Engineer: The target is a stress-response A/B barrel domain-containing protein from Talaromyces sect. Islandici: MPIYHIVLFKLKEGAASEDKLKELATQAKGLIGTVPGLISLEANKPLASTAAAAQGYNAGLVAVLENEEALAGYTEKANNPTATKWREELVTESLVYDLVA

The starting nanobody, numbered sequentially along its chain, is: QVQLQESGGGLVQAGGSLRLSCTASGRSFTIIEMGWFRQAPGKEREFVATVILLLGIEDYADSVKGRFTISRDNAKNTVYLQMNSLKPEDTAVYYCAARLAEDSGSYRGFRYWGQGTQVTVSS

Modelled complex:
């Protein structure tokens, strides 16, 4: 069954412009064409109307993977040095929460 | 429109190395991924290597893993393919490919292609 890979981030204040954050989110969707078994990916800031409940998390993604093997492949590619540097520059905290559908 | 210009092909002995480059030009677009495909005479075009430009996410065909390395210089809109330990079966026309932000998420669905550069590996 599919896995909903959920990652929430607390981004450092002022570390990147809104345009840069949108560009990075767009690049992340390129993974759909690159990672076998990645069905869909969305990355964005919280919905404004419910953001007060987000406990300071101000960015997030949801990736839908076919199975655990696809999730492992996704994770390996996402942990490359360039992506790690972006996370170090932009992120103070992250929460990973995987659902089995 | 995006235009892709390859260079660096040529003749090399087995065991040798070549470095291909591909520069993208054009306006009003965002390239998210670039890479290399190849086609030998009488065969289907096959995937070689790609990179998602800002995130640095690389992918390689099994047949080249460990021998070929893709890299990029985003300031120059250029990607490189370092090809080491070349074998006669690596002989092909190598095509640069690019995928834009507005392209669908179809697996390895690249819209823009260069005209190709010949790589010939002699035994």
């Amino acid at each position: 069954m599919p896995i909903y890979h959920i990652v929430l981030f607390k981004l450092k204040e002022g570390a990147a412009s809104e345009d840069k954050l949108k560009e990075l989110a767009t690049q992340a969707k390129g993974l759909i064409g690159t990672v076998p078994g990645l069905i869909s990916l969305e990355a964005n800031k919280p919905l404004a109307s419910t953001a007060a409940a987000a406990q300071g998390y101000n960015a997030g993604l949801v990736a839908v993977l076919e199975n655990e093997e696809a999730l492992a492949g996704y994770t390996e590619k996402a942990n490359n040095p360039t992506a790690t540097k972006w996370r170090e520059e932009l992120v103070t905290e992250s929460l990973v929460y995987d659902l089995v559908a | 429109q995006v235009q892709l210009q390859e260079s660096g092909g040529g003749l090399v002995q087995a065991g040798g190395s070549l470095r291909l480059s591909c520069t993208a030009s054009g306006r009003s677009f965002t390239i998210i991924e670039m890479g290399w495909f190849r086609q030998a005479p009488g065969k289907e075009r096959e995937f070689v290597a790609t990179v998602i430009l800002l995130l640095g996410i690389e992918d390689y065909a099994d047949s080249v893993k460990g021998r070929f390395t893709i890299s990029r210089d985003n300031a120059k809109n250029t990607v490189y393919l370092q090809m080491n330990s070349l074998k006669p079966e690596d002989t092909a026309v190598y095509y640069c490919a690019a995928r834009l932000a507005e392209d669908s998420g179809s697996y390895r669905g690249f819209r823009y292609w260069g005209q190709g550069t010949q790589v010939t590996v002699s035994s």

Analyst: Every structure and outcome here is computed, not measured.

Engineer: The first trial makes two mutations in the binder's CDR3, Gly105→Leu and Arg108→Gln. Gly105 grazes target Ile32, and Arg108 has a backbone-to-backbone hydrogen bond with target Gly33. What happens?

Analyst: The modelled interface deteriorates, so the starting design remains the parent. Neither new residue holds a contact, and binder Tyr107 also leaves Gly33. The loop probably shifts away.

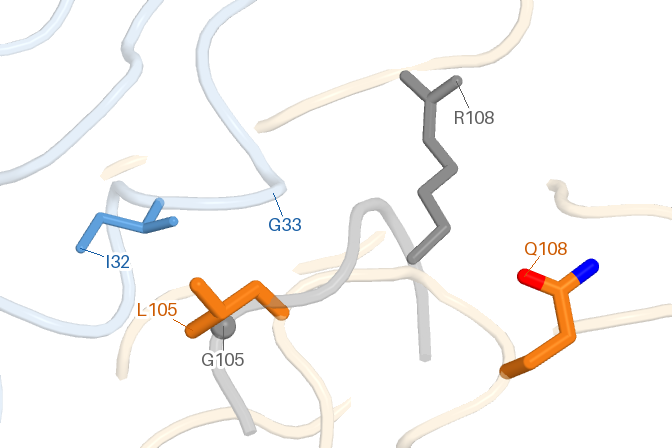
Gly105→Leu and Arg108→Gln near target Ile32 and Gly33, with old side chains gray, new ones orange and target residues blue. Here and below, any dashes link polar atoms that lie close in one sampled model; some don't hold up in repeat predictions, and the text doesn't count them.

Engineer: What about Ile57→Leu in CDR2, with Ser106→Tyr in CDR3? Ile57 rests against target Leu31 and Lys77, while Ser106 brushes target Gly33.

Analyst: That ranks far lower, and the binder cannot be placed reliably. Altered branching at 57 or added bulk at 106 could be responsible.

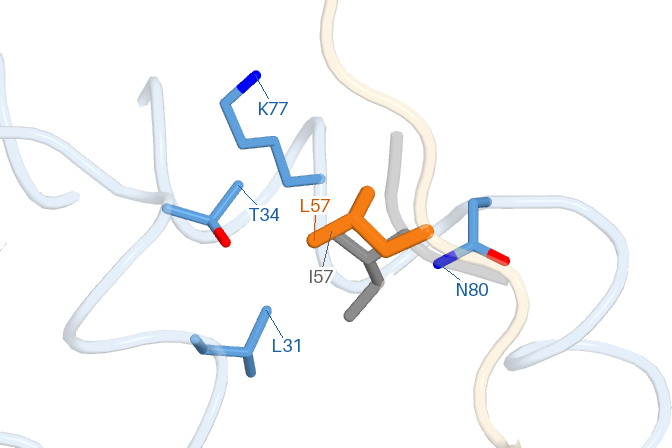
Ile57→Leu with target Leu31, Thr34, Lys77 and Asn80.

Engineer: Next come Glu33→Leu in CDR1 and Gly56→Leu in CDR2. Glu33 hydrogen-bonds to target Thr34, and Gly56 skims target Asn80 and Thr82.

Analyst: This is a poorer predicted binder. Leu33 meets target Gly33, but its side chain cannot hydrogen-bond, and Leu56 only grazes Thr82. Despite some new packing elsewhere, binder Leu54 and Leu55 lose backbone bonds to target Trp86 and Asn80, suggesting a disturbed CDR2.

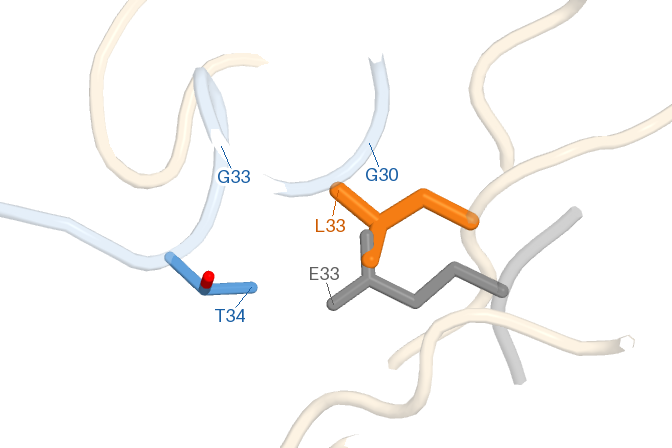
Glu33→Leu with target Gly30, Gly33 and Thr34.

Engineer: And Ile57→Val with Ser104→Val? Ile57 lies on target Leu31 and Lys77, while Ser104, in CDR3, has no lasting contact.

Analyst: The modelled interface improves, and this becomes the parent. Val57 keeps both contacts, and Val104 reaches target Lys29, whose hydrocarbon stem plausibly suits a small nonpolar partner. Binder Arg99 adds packing against target Gly30 and a hydrogen bond to the backbone of target Ile32. Either mutation could be behind the gain.

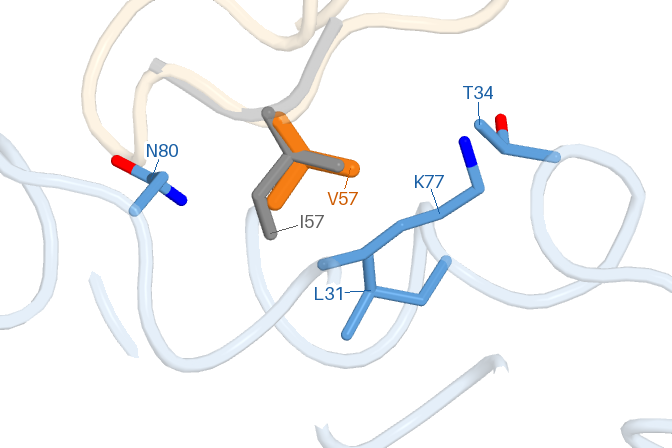
Ile57→Val with target Leu31, Thr34, Lys77 and Asn80.

Engineer: Now Leu55→Ile and Gly56→Ile, both in CDR2. Leu55 sits against target Gln27 and Ala28, and its backbone bonds to target Asn80 and Ala83. Gly56 lightly touches Asn80 and Thr82.

Analyst: The pair ranks much lower. Ile55 retains only Gln27. Binder Leu54 loses its bond to target Trp86, and framework Arg72 loses its bond to Thr82. Adjacent β-branched residues may restrict a turn that relies on glycine's flexibility.

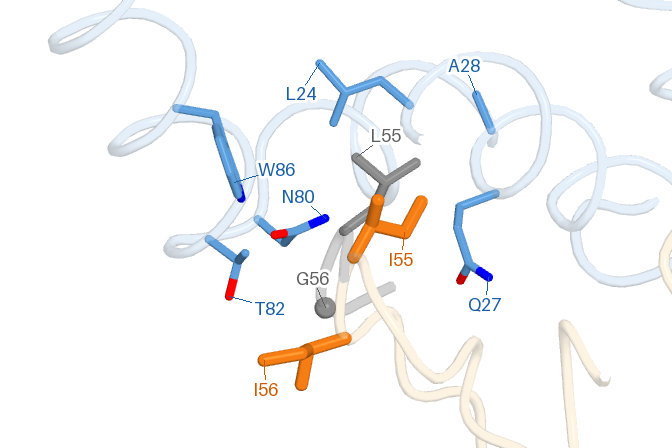
Leu55→Ile and Gly56→Ile with target Gln27, Ala28, Asn80, Thr82 and Trp86.

Engineer: How do Thr30→Ser and Ile32→Val fare in CDR1? Thr30 makes no persistent contact, and Ile32 leans on target Gln27.

Analyst: They give a better predicted binder, which takes over as parent. Ser30 stays uninvolved and Val32 still meets Gln27. Binder Ile31 gains a backbone hydrogen bond to Gln27 and Val104 reaches target Gly30, though binder Ile52 leaves target Leu31. Smaller side chains may let CDR1 settle closer to the helix.

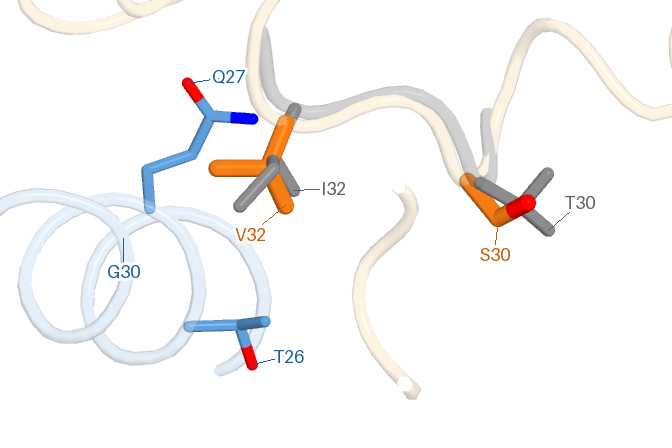
Ile32→Val and Thr30→Ser with target Thr26, Gln27 and Gly30.

Engineer: Then Val32→Leu and Val57→Ile? Val32 contacts target Gln27, and Val57 contacts target Leu31 and Lys77.

Analyst: The modelled interface deteriorates sharply. Both keep their partners, and Leu32 adds target Gly30. However, the hydrogen bonds from binder Ile31 to Gln27 and binder Glu33 to target Thr34 disappear. Leucine may wedge CDR1 away.

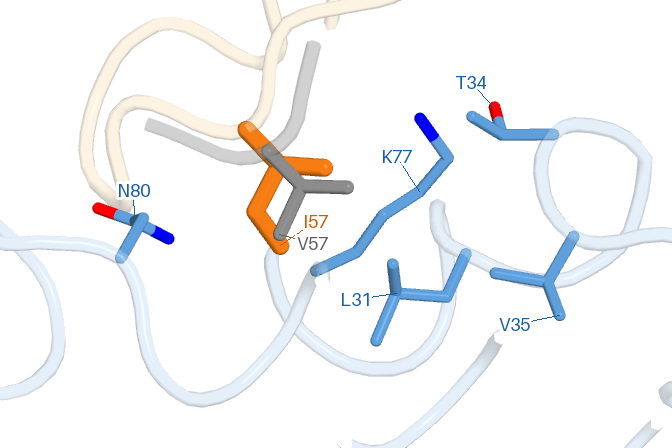
Val57→Ile with target Leu31, Thr34, Val35 and Lys77.

Engineer: Suppose those valines, with the same contacts, undergo Val32→Ile and Val57→Ile instead.

Analyst: That ranks lower than the parent. Both isoleucines keep the valines' contacts, while binder Ile52 regains target Leu31 and Val104 loses target Gly30. The drop is smaller than in the previous trial, which differs only at 32, so isoleucine seems to fit there better than leucine.

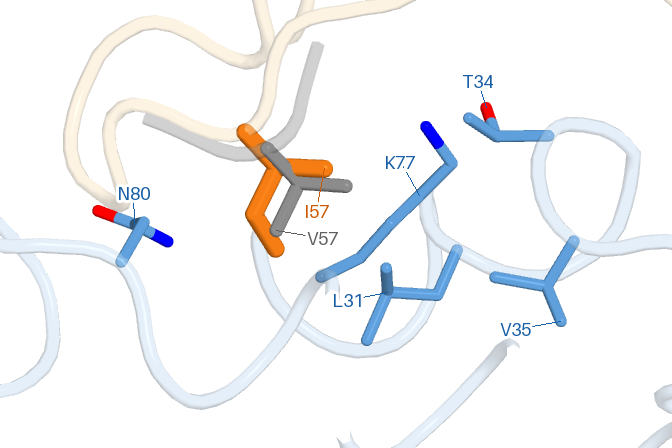
Val57→Ile beside target Leu31, Thr34, Lys77 and Asn80.

Engineer: What about Ile52→Thr with Leu55→Ile in CDR2? Ile52 covers target Gln27 and Gly30. Leu55 meets Gln27 and target Ala28, with a backbone bond to target Asn80.

Analyst: It is a much poorer predicted binder. Ile55 trades Ala28 for target Leu31 and adds a backbone bond to Gln27, but Thr52 makes only glancing contacts. Binder Arg99 also loses its bond to target Ile32. Threonine is probably too small and polar to cover this helix face.

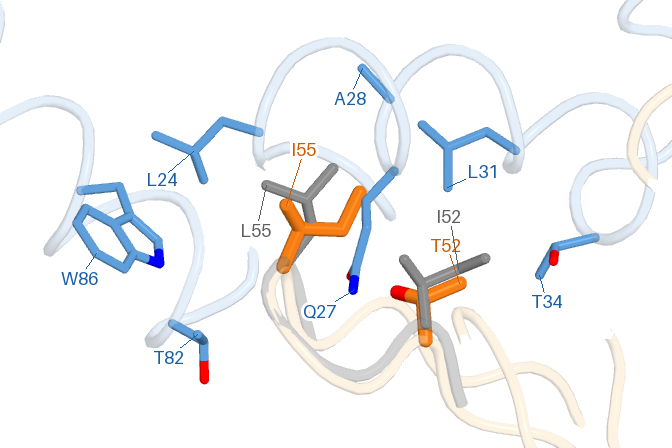
Leu55→Ile and Ile52→Thr with target Gln27, Ala28, Leu31 and Thr34.

Engineer: Next are Leu54→Ser in CDR2 and Arg99→Ser in CDR3. Leu54 nestles against target Glu23, Leu24 and Gln27, with backbone bonds to Gln27 and Trp86. Arg99 touches target Gly30 and bonds to the backbones of Gly30 and Ile32.

Analyst: This ranks far lower, with no dependable binding arrangement. Serine presumably supplies neither leucine's nonpolar surface nor arginine's reach, but the two losses cannot be separated.

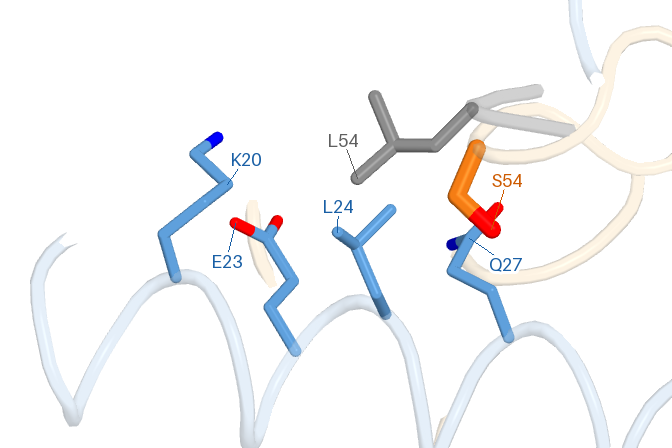
Leu54→Ser, overlaid on the parent's pose, with target Glu23, Leu24 and Gln27.

Engineer: And Val104→Tyr with Ser106→Ala? Val104 lies against target Lys29 and Gly30, and Ser106 just brushes target Ile32.

Analyst: The modelled interface deteriorates. Tyr104 keeps the same partners, so its ring finds nothing extra, and Ala106 has no stable contact. These small differences do not clearly explain the decline.

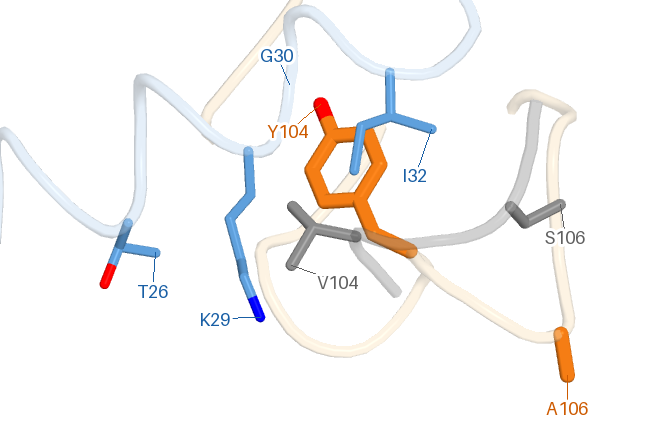
Val104→Tyr and Ser106→Ala with target Thr26, Lys29, Gly30 and Ile32.

Engineer: Now Glu58→Leu in CDR2 and Tyr107→Leu in CDR3. Glu58 bonds to target Lys77 through its backbone, while Tyr107 has no regular partner in this parent.

Analyst: The variant ranks much lower. Leu58 preserves the bond and Leu107 stays clear of the target, yet binder Glu33 and Arg99 lose hydrogen bonds to target Thr34 and Ile32. The effect looks indirect, perhaps through loop shape.

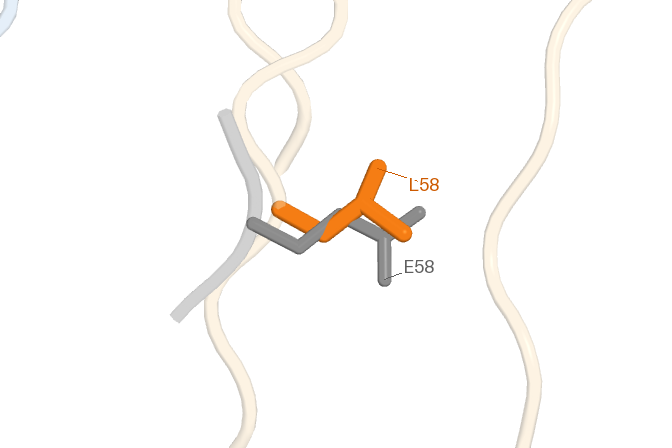
Glu58→Leu, with no target residue near enough to be drawn.

Engineer: What of Leu55→Ile with Glu58→His? Leu55 contacts target Gln27 and Ala28, and the two backbones bond to target Asn80 and Lys77 respectively.

Analyst: It ranks about level, and the parent stays. Both bonds survive, Ile55 gives up Ala28, and binder Ile52 picks up target Leu31. Both substitutions seem tolerable, unless their effects cancel.

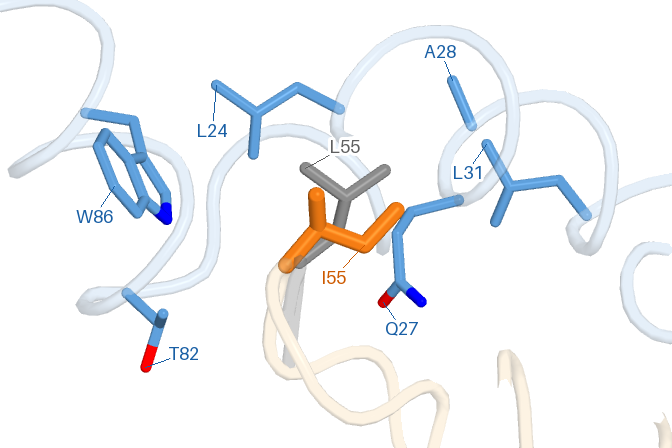
Leu55→Ile with target Leu24, Gln27, Ala28 and Leu31.

Engineer: Then Val32→Thr and Leu54→Arg? Both old residues lie against target Gln27. Leu54 also touches target Glu23 and Leu24 and makes backbone bonds to Gln27 and Trp86.

Analyst: That gives a far poorer predicted binder, whose placement is uncertain. Arginine might seem a match for Glu23, but its charge may sit badly beside Leu24 and Trp86. Threonine also adds polarity at a packing position.

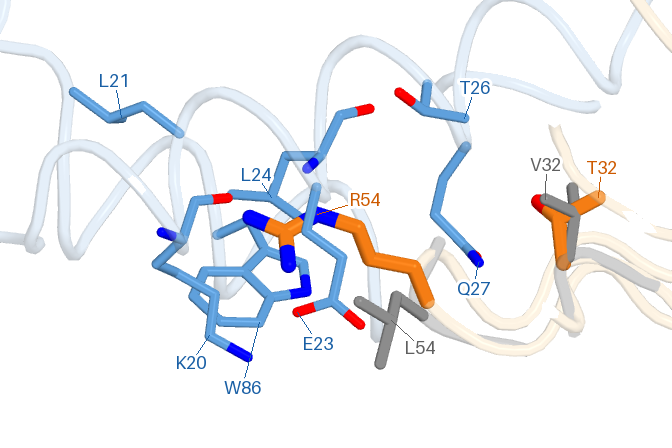
Leu54→Arg and Val32→Thr, overlaid on the parent's pose, with target Glu23, Leu24, Gln27 and Trp86.

Engineer: How about Leu54→Ser with Leu55→Asn? Together these leucines cover target Glu23, Leu24, Gln27 and Ala28.

Analyst: The design ranks far lower, and no convincing complex emerges. Two small polar residues probably strip CDR2 of the hydrophobic surface it sets against the helix.

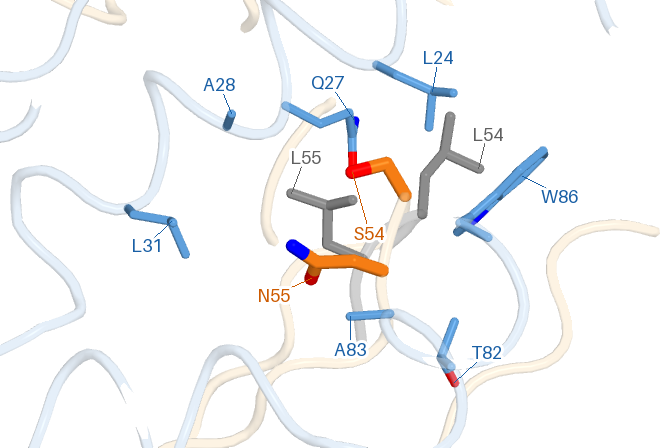
Leu54→Ser and Leu55→Asn, overlaid on the parent's pose, with target Leu24, Gln27, Ala28 and Trp86.

Engineer: And Val32→Tyr with Leu55→Val? Both old side chains touch target Gln27, and Leu55 also reaches target Ala28.

Analyst: Predicted binding is much poorer, with no reliable placement. Tyrosine may crowd position 32, as leucine seems to, while valine may underfill position 55.

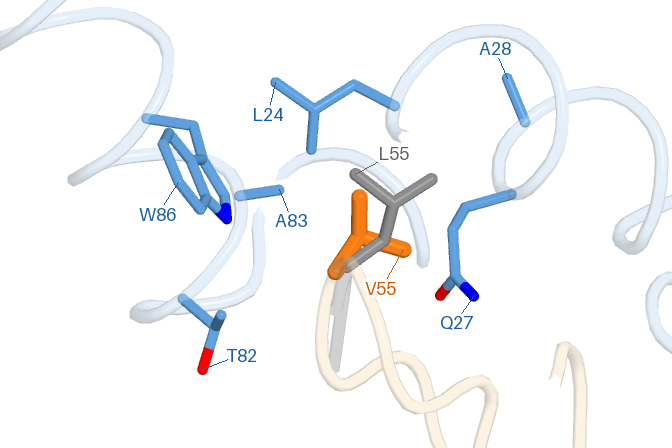
Leu55→Val, overlaid on the parent's pose, with target Leu24, Gln27, Ala28 and Ala83.

Engineer: Next, Glu33→Asn with Leu55→Ile. Glu33 hydrogen-bonds to target Thr34, while Leu55 contacts target Gln27, Ala28 and, through its backbone, Asn80.

Analyst: The modelled interface improves, making this the new parent. Asn33 holds the Thr34 bond with a shorter, neutral side chain, and Ile55 exchanges Ala28 for target Leu31. Binder Ile52, Asp59 and Arg108 gain packing on target Leu31, Lys77 and Ile32 respectively, while some contacts with target Leu24 and Gly30 fade. Ile55 brings no gain alongside His58, so Asn33 may matter, but neither mutation is isolated.

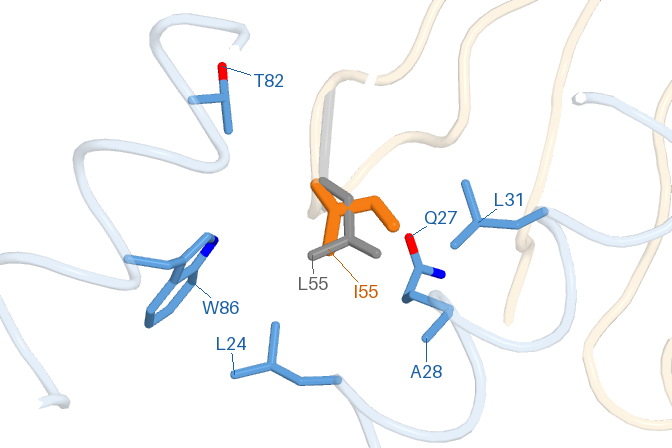
Leu55→Ile beside target Gln27, Ala28, Leu31 and Trp86.

Engineer: What about Gly56→Glu and Val57→Gly? Gly56 skims target Asn80 and Thr82, and Val57 rests on target Leu31 and Lys77.

Analyst: They rank far lower, leaving the binding arrangement unresolved. The pair removes a nonpolar contact and puts a charged side chain in the turn, and either could unsettle CDR2.

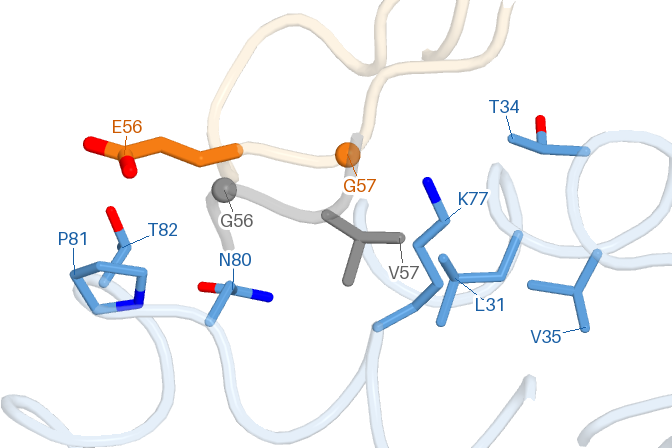
Val57→Gly and Gly56→Glu with target Leu31, Lys77, Asn80 and Thr82.

Engineer: And Ile55→Met with Gly56→Leu? Ile55 meets target Gln27 and Leu31 and has a backbone bond to target Asn80, which Gly56 grazes along with Thr82.

Analyst: The modelled interface deteriorates greatly. Met55 touches Gln27 and target Ala28 but loses Leu31 and the Asn80 bond. Binder Ile31 and Leu54 lose backbone bonds to Gln27 and target Trp86. That Trp86 bond also vanishes in the earlier trials with leucine or isoleucine at 56, suggesting that bulk there distorts the turn.

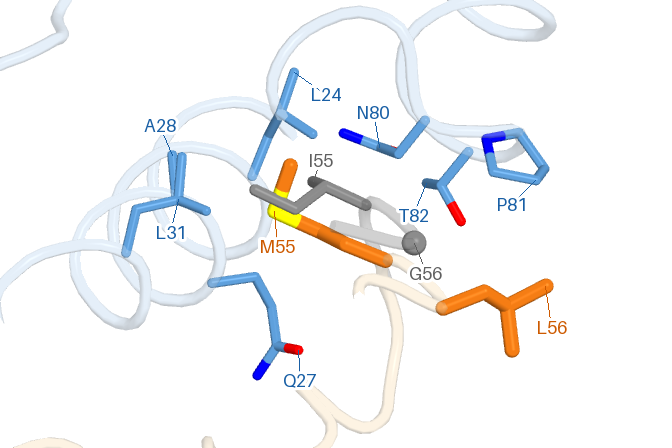
Ile55→Met and Gly56→Leu with target Gln27, Ala28, Leu31, Asn80 and Thr82.

Engineer: Which design comes out best overall?

Analyst: The one carrying Thr30→Ser, Ile32→Val, Glu33→Asn, Leu55→Ile, Ile57→Val and Ser104→Val. It ranks far higher than the start, and its interface is predicted with confidence. Its sequence is: QVQLQESGGGLVQAGGSLRLSCTASGRSFSIVNMGWFRQAPGKEREFVATVILLIGVEDYADSVKGRFTISRDNAKNTVYLQMNSLKPEDTAVYYCAARLAEDVGSYRGFRYWGQGTQVTVSS

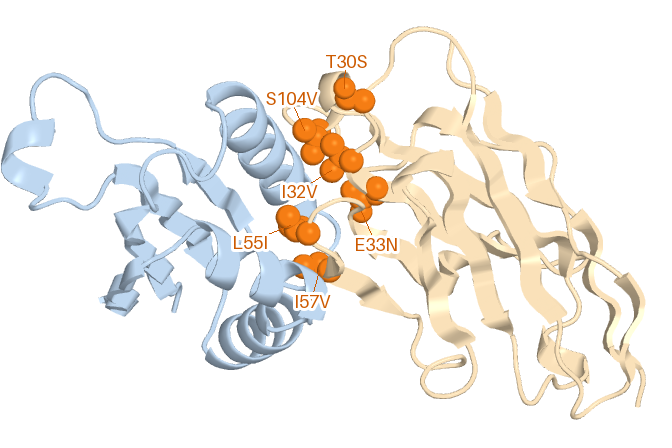
The whole final complex, with the target pale blue, the binder pale orange and side chains that differ from the start as orange spheres.

Engineer: So what does this target want from a binder?

Analyst: The predictions favor an aliphatic CDR2 against the target helix around Gln27 and Leu31, using binder Ile52, Leu54, isoleucine or leucine at 55, and Val57. Gly56 seems to support the turn, whose neighboring backbone bonds to target Gln27, Asn80 and Trp86. Small nonpolar residues suit binder position 32, against Gln27, and 104, against target Lys29.

Polar contacts surround that core. Binder Asn33 bonds to target Thr34, Arg99 to the backbones of target Gly30 and Ile32, and Arg108 to the backbone of target Ile39. Binder Arg72 bonds to target Thr82, and Asp59 forms a salt bridge with target Lys77.

The predictions disfavor designs with bulk at binder position 32, replacement of Gly56, polar residues at 52, 54 or 55, or loss of the Arg99 side chain. Since the mutations come in pairs, these preferences for individual positions remain inferences.